# Mutating a nanobody against a Vibrio galectin

The target is a galectin from Vibrio, or possibly one domain of it: MILELIDDKVGGFKVVVNGTHFGSFDQINGNSEPFRYFPKLTDRMTGDHFVMIGQELNRLNQKFSKTG

The starting nanobody, numbered sequentially along its chain: DVQLVESGGGLVQAGGSLRVSCAASGRTSSLKNMGWFRQAPGKEREFVAAIILKFGVTYYADSVKGRFTISRDSAKNTVYLQMNSLKPEDTAVYYCAAGERILLGPKGFESAALYWGQGTQVTVSS

Structure prediction before any mutation:
Amino acid sequence: MILELIDDKVGGFKVVVNGTHFGSFDQINGNSEPFRYFPKLTDRMTGDHFVMIGQELNRLNQKFSKTG
Amino acid sequence: DVQLVESGGGLVQAGGSLRVSCAASGRTSSLKNMGWFRQAPGKEREFVAAIILKFGVTYYADSVKGRFTISRDSAKNTVYLQMNSLKPEDTAVYYCAAGERILLGPKGFESAALYWGQGTQVTVSS
């Protein structure tokens, strides 16, 4: 199972897993905030999708850690 | 097009350290990831480490976690692999690879690799 991020060219990234678009990673108030996940097609997601997407979101956000 | 040139390989004693480098040239603005694979004689090529250039996110094979560190110098389009606590089983040809898609995780980087260097030999003596 492979997760791809595709630049939406307006500051966000499409979250694509094995060719299916399961939503986006985006920042609400500019590039100084952590990315948030905005899901689509959640009725087609398995537990593995949720775990993988969540783990990679956390990894992407490591640089926004408040504990420094 | 993109060319990758590795350097810094050599012979090192077990427990020692070595730093290999990969310089990218050509249309480097298209690159989204860079990283390292290695191949020992008689073995399949295996993933070692990768970095997602836009985010600085890194991935490592379990066999090298805690010992190897991938880093980037964006001013020179160069990635480095710092190899510490080297073991004889780290002996291999180390290949730089790069791709143009943001594919996450070790399997993602392996699938996304489009450009490959010629390789640099690392030999760890006991």

All structures and changes in binding here are computed, and none has been checked by experiment.

## Candidate 1

Q: What does L103I do in the binder's CDR3?

A: Predicted affinity rises. Like the leucine before it, Ile103 rests against the target's Ile2 and Glu4, so the contacts don't explain the gain. Isoleucine branches closer to the backbone, which may favor an extended shape alongside the target's strand. This candidate becomes the parent sequence.

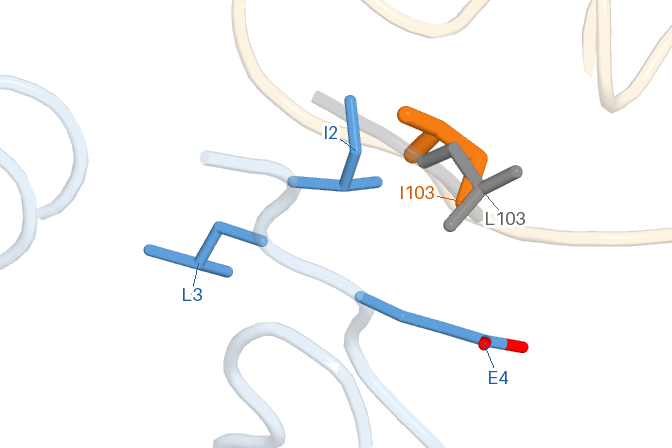
L103I beside the target's Ile2, Leu3 and Glu4, with the old side chain gray, the new one orange and target residues blue. Here and below, any dashes link polar atoms that lie close in one sampled model; some don't hold up in repeat predictions, and the text doesn't count them.

## Candidate 2

Q: How does G105Q, also in CDR3, fare?

A: Predicted affinity falls sharply. Gly105 only grazes the target's Glu56, whereas glutamine leans on the target's Leu3 and hydrogen-bonds to its backbone. The added contacts don't account for a loss, though a side chain could strain the loop in this pose. The parent keeps glycine.

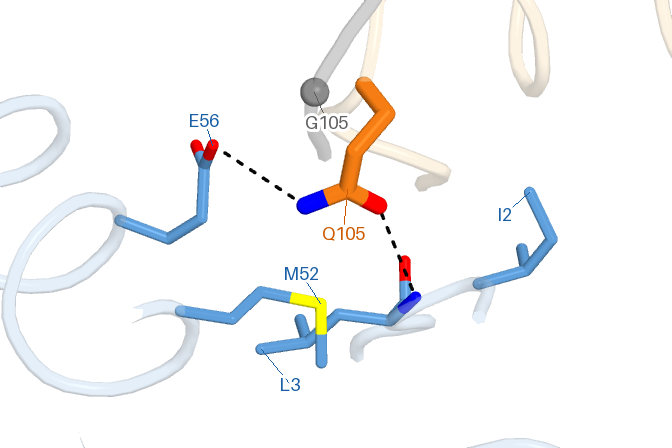
G105Q with the target's Ile2, Leu3, Met52 and Glu56.

## Candidate 3

Q: What happens with Y59K in CDR2?

A: Predicted affinity is much lower. The binder's Tyr59 hydrogen-bonds to Glu56 and lies against both Glu56 and Arg59 on the target's helix. With lysine, no reliable pose emerges. Losing the flat ring and placing a positive charge near that arginine may both hurt, and tyrosine stays.

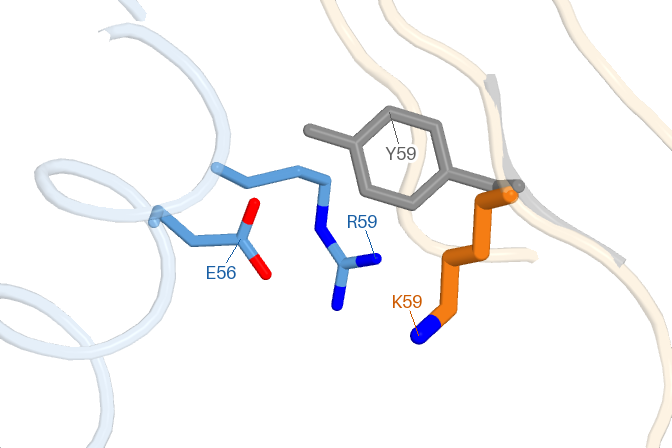
Y59K overlaid on the parent's pose, with the target's Glu56 and Arg59.

## Candidate 4

Q: And Y59W at the same position?

A: The result is a large fall in predicted affinity. Tryptophan still contacts the target's Arg59, but it lacks tyrosine's hydroxyl and loses both the hydrogen bond and the packing with Glu56. In this setting, nothing appears to make up for them. The parent sequence is unchanged.

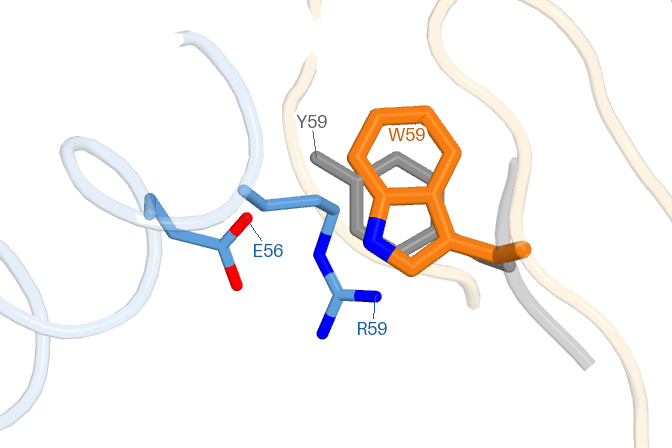
Y59W with the target's Glu56 and Arg59.

## Candidate 5

Q: What comes of I102G/I103V/L104N in CDR3?

A: Predicted affinity falls steeply, and the binder cannot be placed with confidence. In the parent, Ile102 and Leu104 pair backbone to backbone with the target's Leu5 and Leu3. Their side chains and Ile103 together cover the target's Ile2 through Leu5, Phe13 and Glu56. The mutations probably strip away too much nonpolar surface, and none is kept.

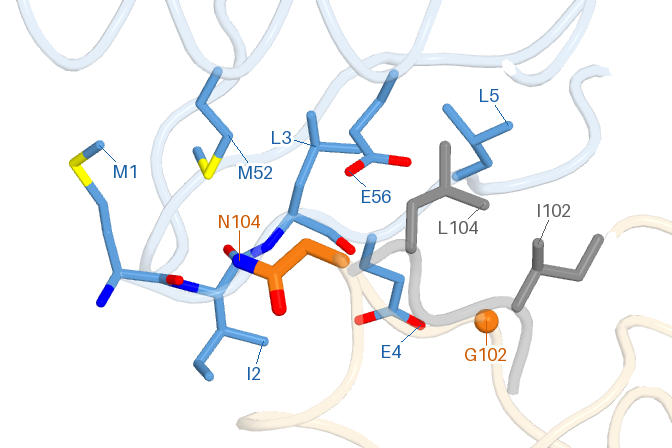
L104N and I102G overlaid on the parent's pose, with the target's Met1 through Leu5, Met52 and Glu56.

## Candidate 6

Q: How does V57I/Y59W/G105Q, spanning CDR2 and CDR3, turn out?

A: Predicted affinity is higher, and the pose shifts. Val57 touches the target's Arg59 and Leu60, while the longer Ile57 reaches a hydrophobic cluster of Phe13, Phe35 and Leu60. Trp59 gives up Glu56 to lie against the target's Arg59 and Gln62. Gln105 only brushes the surface.

Elsewhere, the binder's Lys54 leaves Phe13 for a salt bridge with the target's Asp7. Its Phe55 trades Phe35 and Leu60 for Asp7, and its Tyr60 backbone hydrogen-bonds to Gln62.

Y59W and G105Q each lower predicted affinity alone, so context matters. Ile57 may support a pose that accommodates them, but V57I is not tested by itself. All three mutations enter the parent sequence.

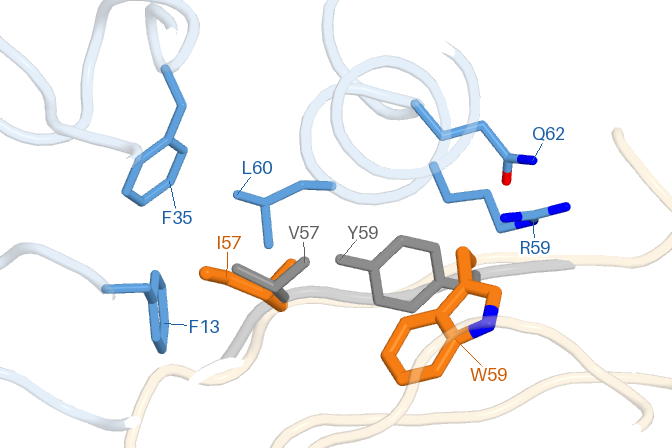
V57I and Y59W with the target's Phe13, Phe35, Arg59, Leu60 and Gln62, the old binder overlaid on the new pose.

## Candidate 7

Q: What is the effect of T58S/L104Y/Q105F?

A: Predicted affinity is far lower, with no dependable pose. The parent's Thr58 and Gln105 make only glancing contact. Its Leu104 now sits against the target's Glu56, Arg59 and Leu60, with a backbone hydrogen bond to Glu56. Two adjacent aromatic rings may crowd this spot, and the mutations are discarded.

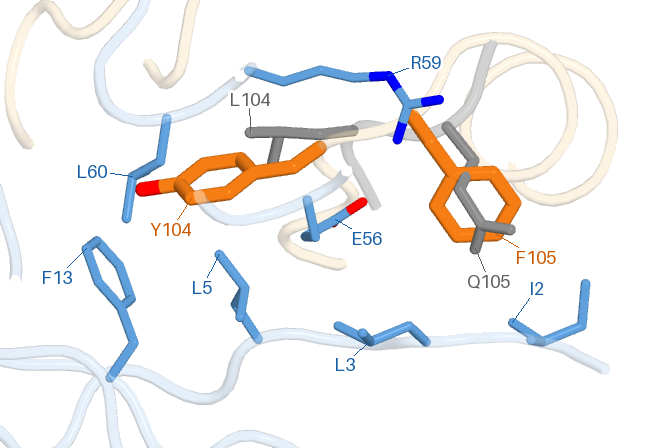
L104Y and Q105F overlaid on the parent's pose, with target residues including Leu5, Glu56, Arg59 and Leu60.

## Candidate 8

Q: Where does T58E/I102M/I103R lead?

A: It leads to much lower predicted affinity and an uncertain placement. The binder's Ile102 normally covers the target's Leu5 and Phe13, and Ile103 rests on Glu4. Long, flexible replacements may hold this stretch less well, even though arginine could pair with Glu4. The charge added at the lightly touching position 58 could also contribute. The parent stands.

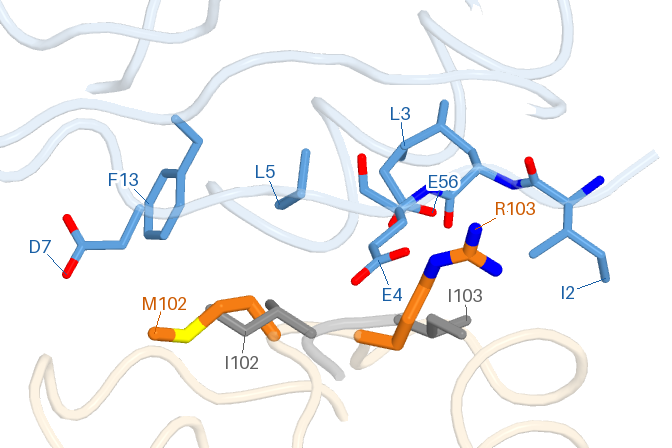
I103R and I102M overlaid on the parent's pose, with target residues including Glu4, Leu5 and Phe13.

## Candidate 9

Q: How does the binder respond to F55V/R101T/Q105M?

A: Predicted affinity falls a long way, and no convincing complex is found. Valine has less reach than Phe55, which contacts the target's Asp7 and Phe13. Threonine cannot reproduce Arg101's salt bridge to the target's Glu4. Either loss could matter, as could methionine at the peripheral position 105, so all three are set aside.

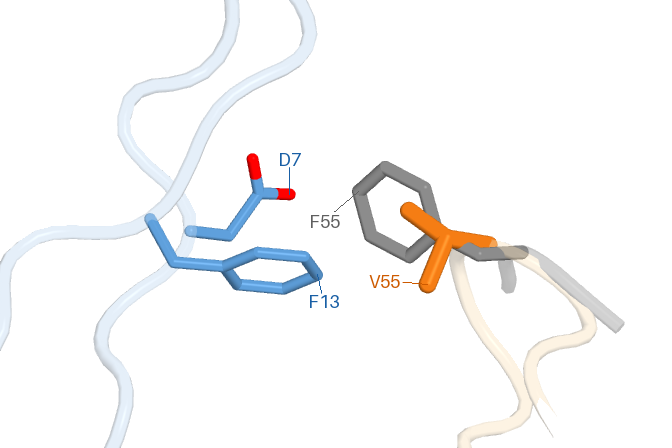
F55V overlaid on the parent's pose, with the target's Asp7 and Phe13.

## Candidate 10

Q: What does P106N do in CDR3?

A: Predicted affinity falls markedly. Pro106 sits against the target's Arg59, while asparagine finds no lasting partner. The neighboring Gln105 gains contact with the target's Leu3 and a hydrogen bond to Glu56, apparently without compensating. Proline's ring probably supplies both packing and loop stiffness, and the parent retains it.

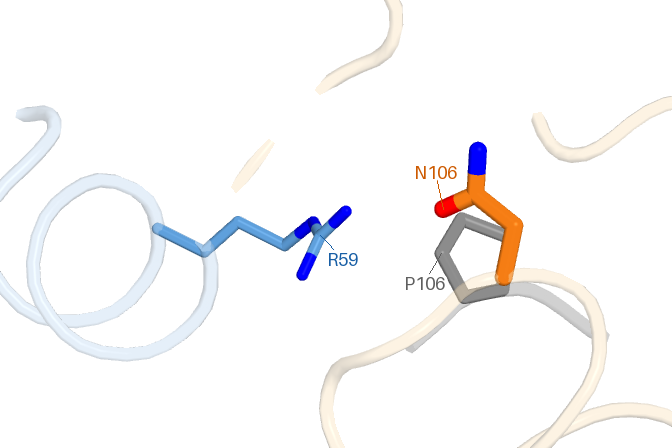
P106N with the target's Arg59.

## Candidate 11

Q: What follows from I102S/L104Q/Q105I?

A: Predicted affinity is far below the parent's, and the pose is unresolved. Polar side chains replace Ile102, which faces the target's Leu5 and Phe13, and Leu104, which faces its helix. Isoleucine at the barely engaged position 105 is unlikely to restore that hydrophobic coverage. Nothing carries forward.

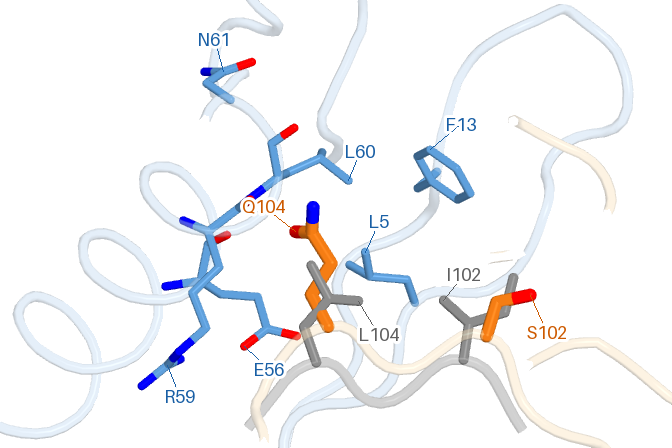
I102S and L104Q overlaid on the parent's pose, with target residues including Leu5, Phe13, Glu56 and Leu60.

## Candidate 12

Q: What about L104D alone?

A: Predicted affinity falls heavily, and the binder adopts a different pose. Leu104's contacts with the target's Glu56, Arg59 and Leu60 give way to Asp104 touching Ile28 and hydrogen-bonding to Asn29. A negative charge plausibly fits poorly beside Glu56 and the nonpolar Leu60. Leucine remains.

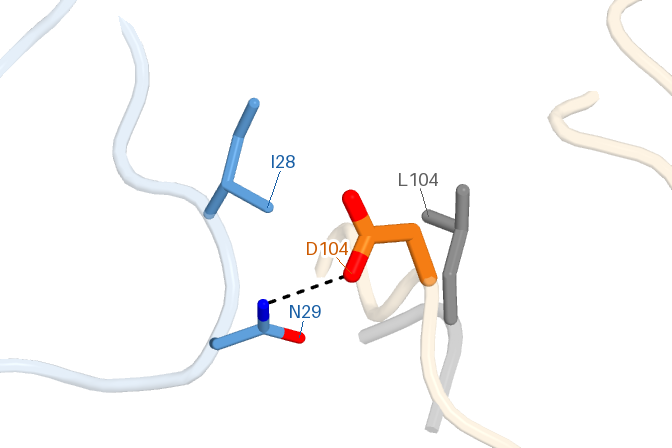
L104D with the target's Ile28 and Asn29, the old binder overlaid on the new pose.

## Candidate 13

Q: How does I57A/W59F/I103T compare with the parent sequence?

A: Its predicted affinity is much lower, and no trustworthy pose appears. Alanine is probably too short to fill Ile57's place against the target's Phe13, Phe35 and Leu60. Phenylalanine offers Arg59 and Gln62 less surface than tryptophan, and threonine makes the contact with Glu4 more polar. These effects can't be separated, and the set is dropped.

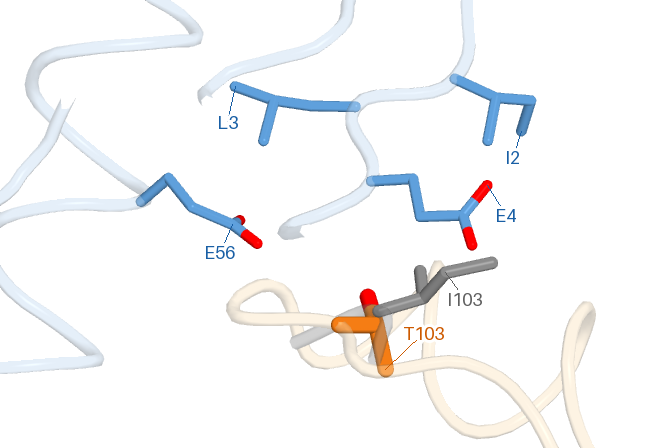
I103T overlaid on the parent's pose, with the target's Ile2, Leu3, Glu4 and Glu56.

## Candidate 14

Q: What does I103F do by itself?

A: Predicted affinity falls sharply, leaving the binder without a clear placement. Ile103 contacts only the target's Glu4, but it lies between two residues that make backbone hydrogen bonds to the target. A bulky ring lacking isoleucine's early branch may disturb that arrangement. Isoleucine stays.

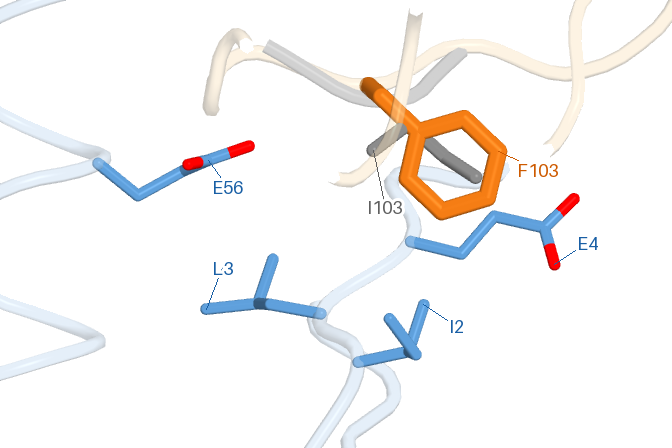
I103F overlaid on the parent's pose, with the target's Ile2, Leu3, Glu4 and Glu56.

## Candidate 15

Q: What results from I57T/W59Y/Q105G?

A: Predicted affinity is far lower, and the pose shifts. The restored Tyr59 regains its hydrogen bond to the target's Glu56, and Gly105 again skims that residue. Thr57 touches only the target's Arg59, abandoning the hydrophobic cluster. The binder's Lys54 and Phe55 regain some earlier packing, but their Asp7 contacts disappear, as does Tyr60's bond to Gln62. The shifted arrangement seems to lose more than it recovers, and the parent is kept.

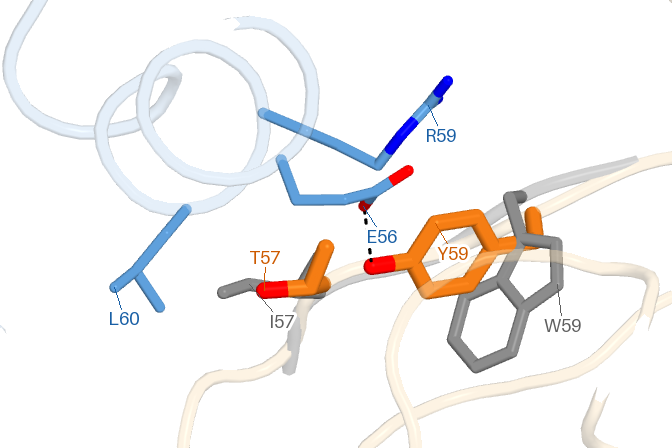
I57T and W59Y with the target's Glu56, Arg59 and Leu60, the old binder overlaid on the new pose.

## Candidate 16

Q: How does I52M/F55L/L104F play out?

A: Predicted affinity falls. Met52 settles against the target's Phe13, which Ile52 hardly reaches. Leu55 leaves Asp7 and spans Phe13, Phe35 and Leu60, while Phe104 gains Leu5 but loses Leu60 and the backbone bond to Glu56.

The binder's Ile57 loses both target phenylalanines, Tyr60 loses its bond to Gln62, and Lys32 approaches the target's like-charged Lys9. The new packing appears to displace useful contacts, so the parent is unchanged.

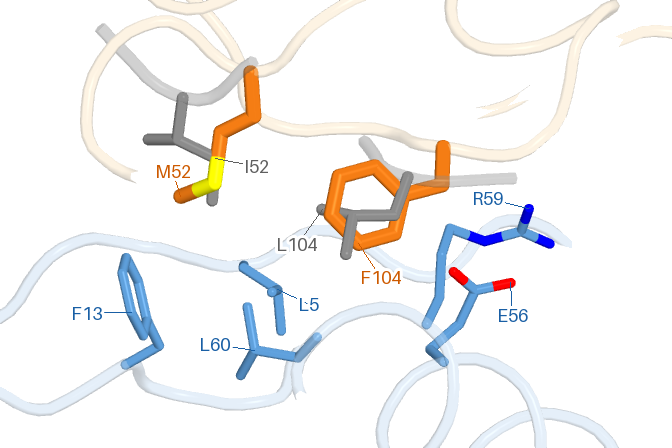
L104F and I52M with the target's Leu5, Phe13, Glu56, Arg59 and Leu60.

## The best design and what the target wants

Candidate 6 is the best overall, carrying V57I/Y59W/L103I/G105Q. Its interface is confidently modelled, and its predicted affinity is far higher than the starting nanobody's.

Its sequence is: DVQLVESGGGLVQAGGSLRVSCAASGRTSSLKNMGWFRQAPGKEREFVAAIILKFGITWYADSVKGRFTISRDSAKNTVYLQMNSLKPEDTAVYYCAAGERIILQPKGFESAALYWGQGTQVTVSS

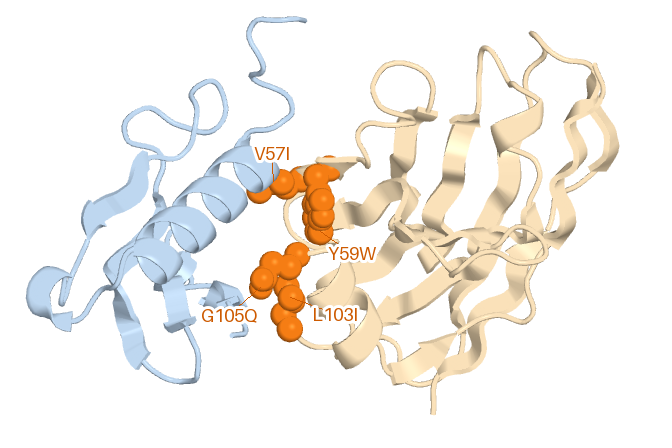
The final complex, with the target pale blue, the binder pale orange and side chains that differ from the start as orange spheres.

The predictions favor a binder that covers the target's hydrophobic patch of Leu5, Phe13, Phe35 and Leu60. Binder residues Phe55, Ile57, Ile102 and Leu104 share this job, and Ile102 also pairs with the backbone of Leu5. At position 103, isoleucine is preferred to leucine or phenylalanine.

Around the patch, the favored design sets positive side chains against the target's acids, with Lys54 at Asp7 and Arg101 at Glu4, though neither is mutated alone. The target's Arg59 is met by an aromatic ring at binder position 59 and proline at 106. Tryptophan at 59 and glutamine at 105 are favored only together with Ile57.

The predictions argue against aspartate at 104, lysine at 59 and asparagine at 106. Combinations that make positions 57, 102 or 104 smaller or more polar also fare poorly, as do those with an aromatic ring at 104.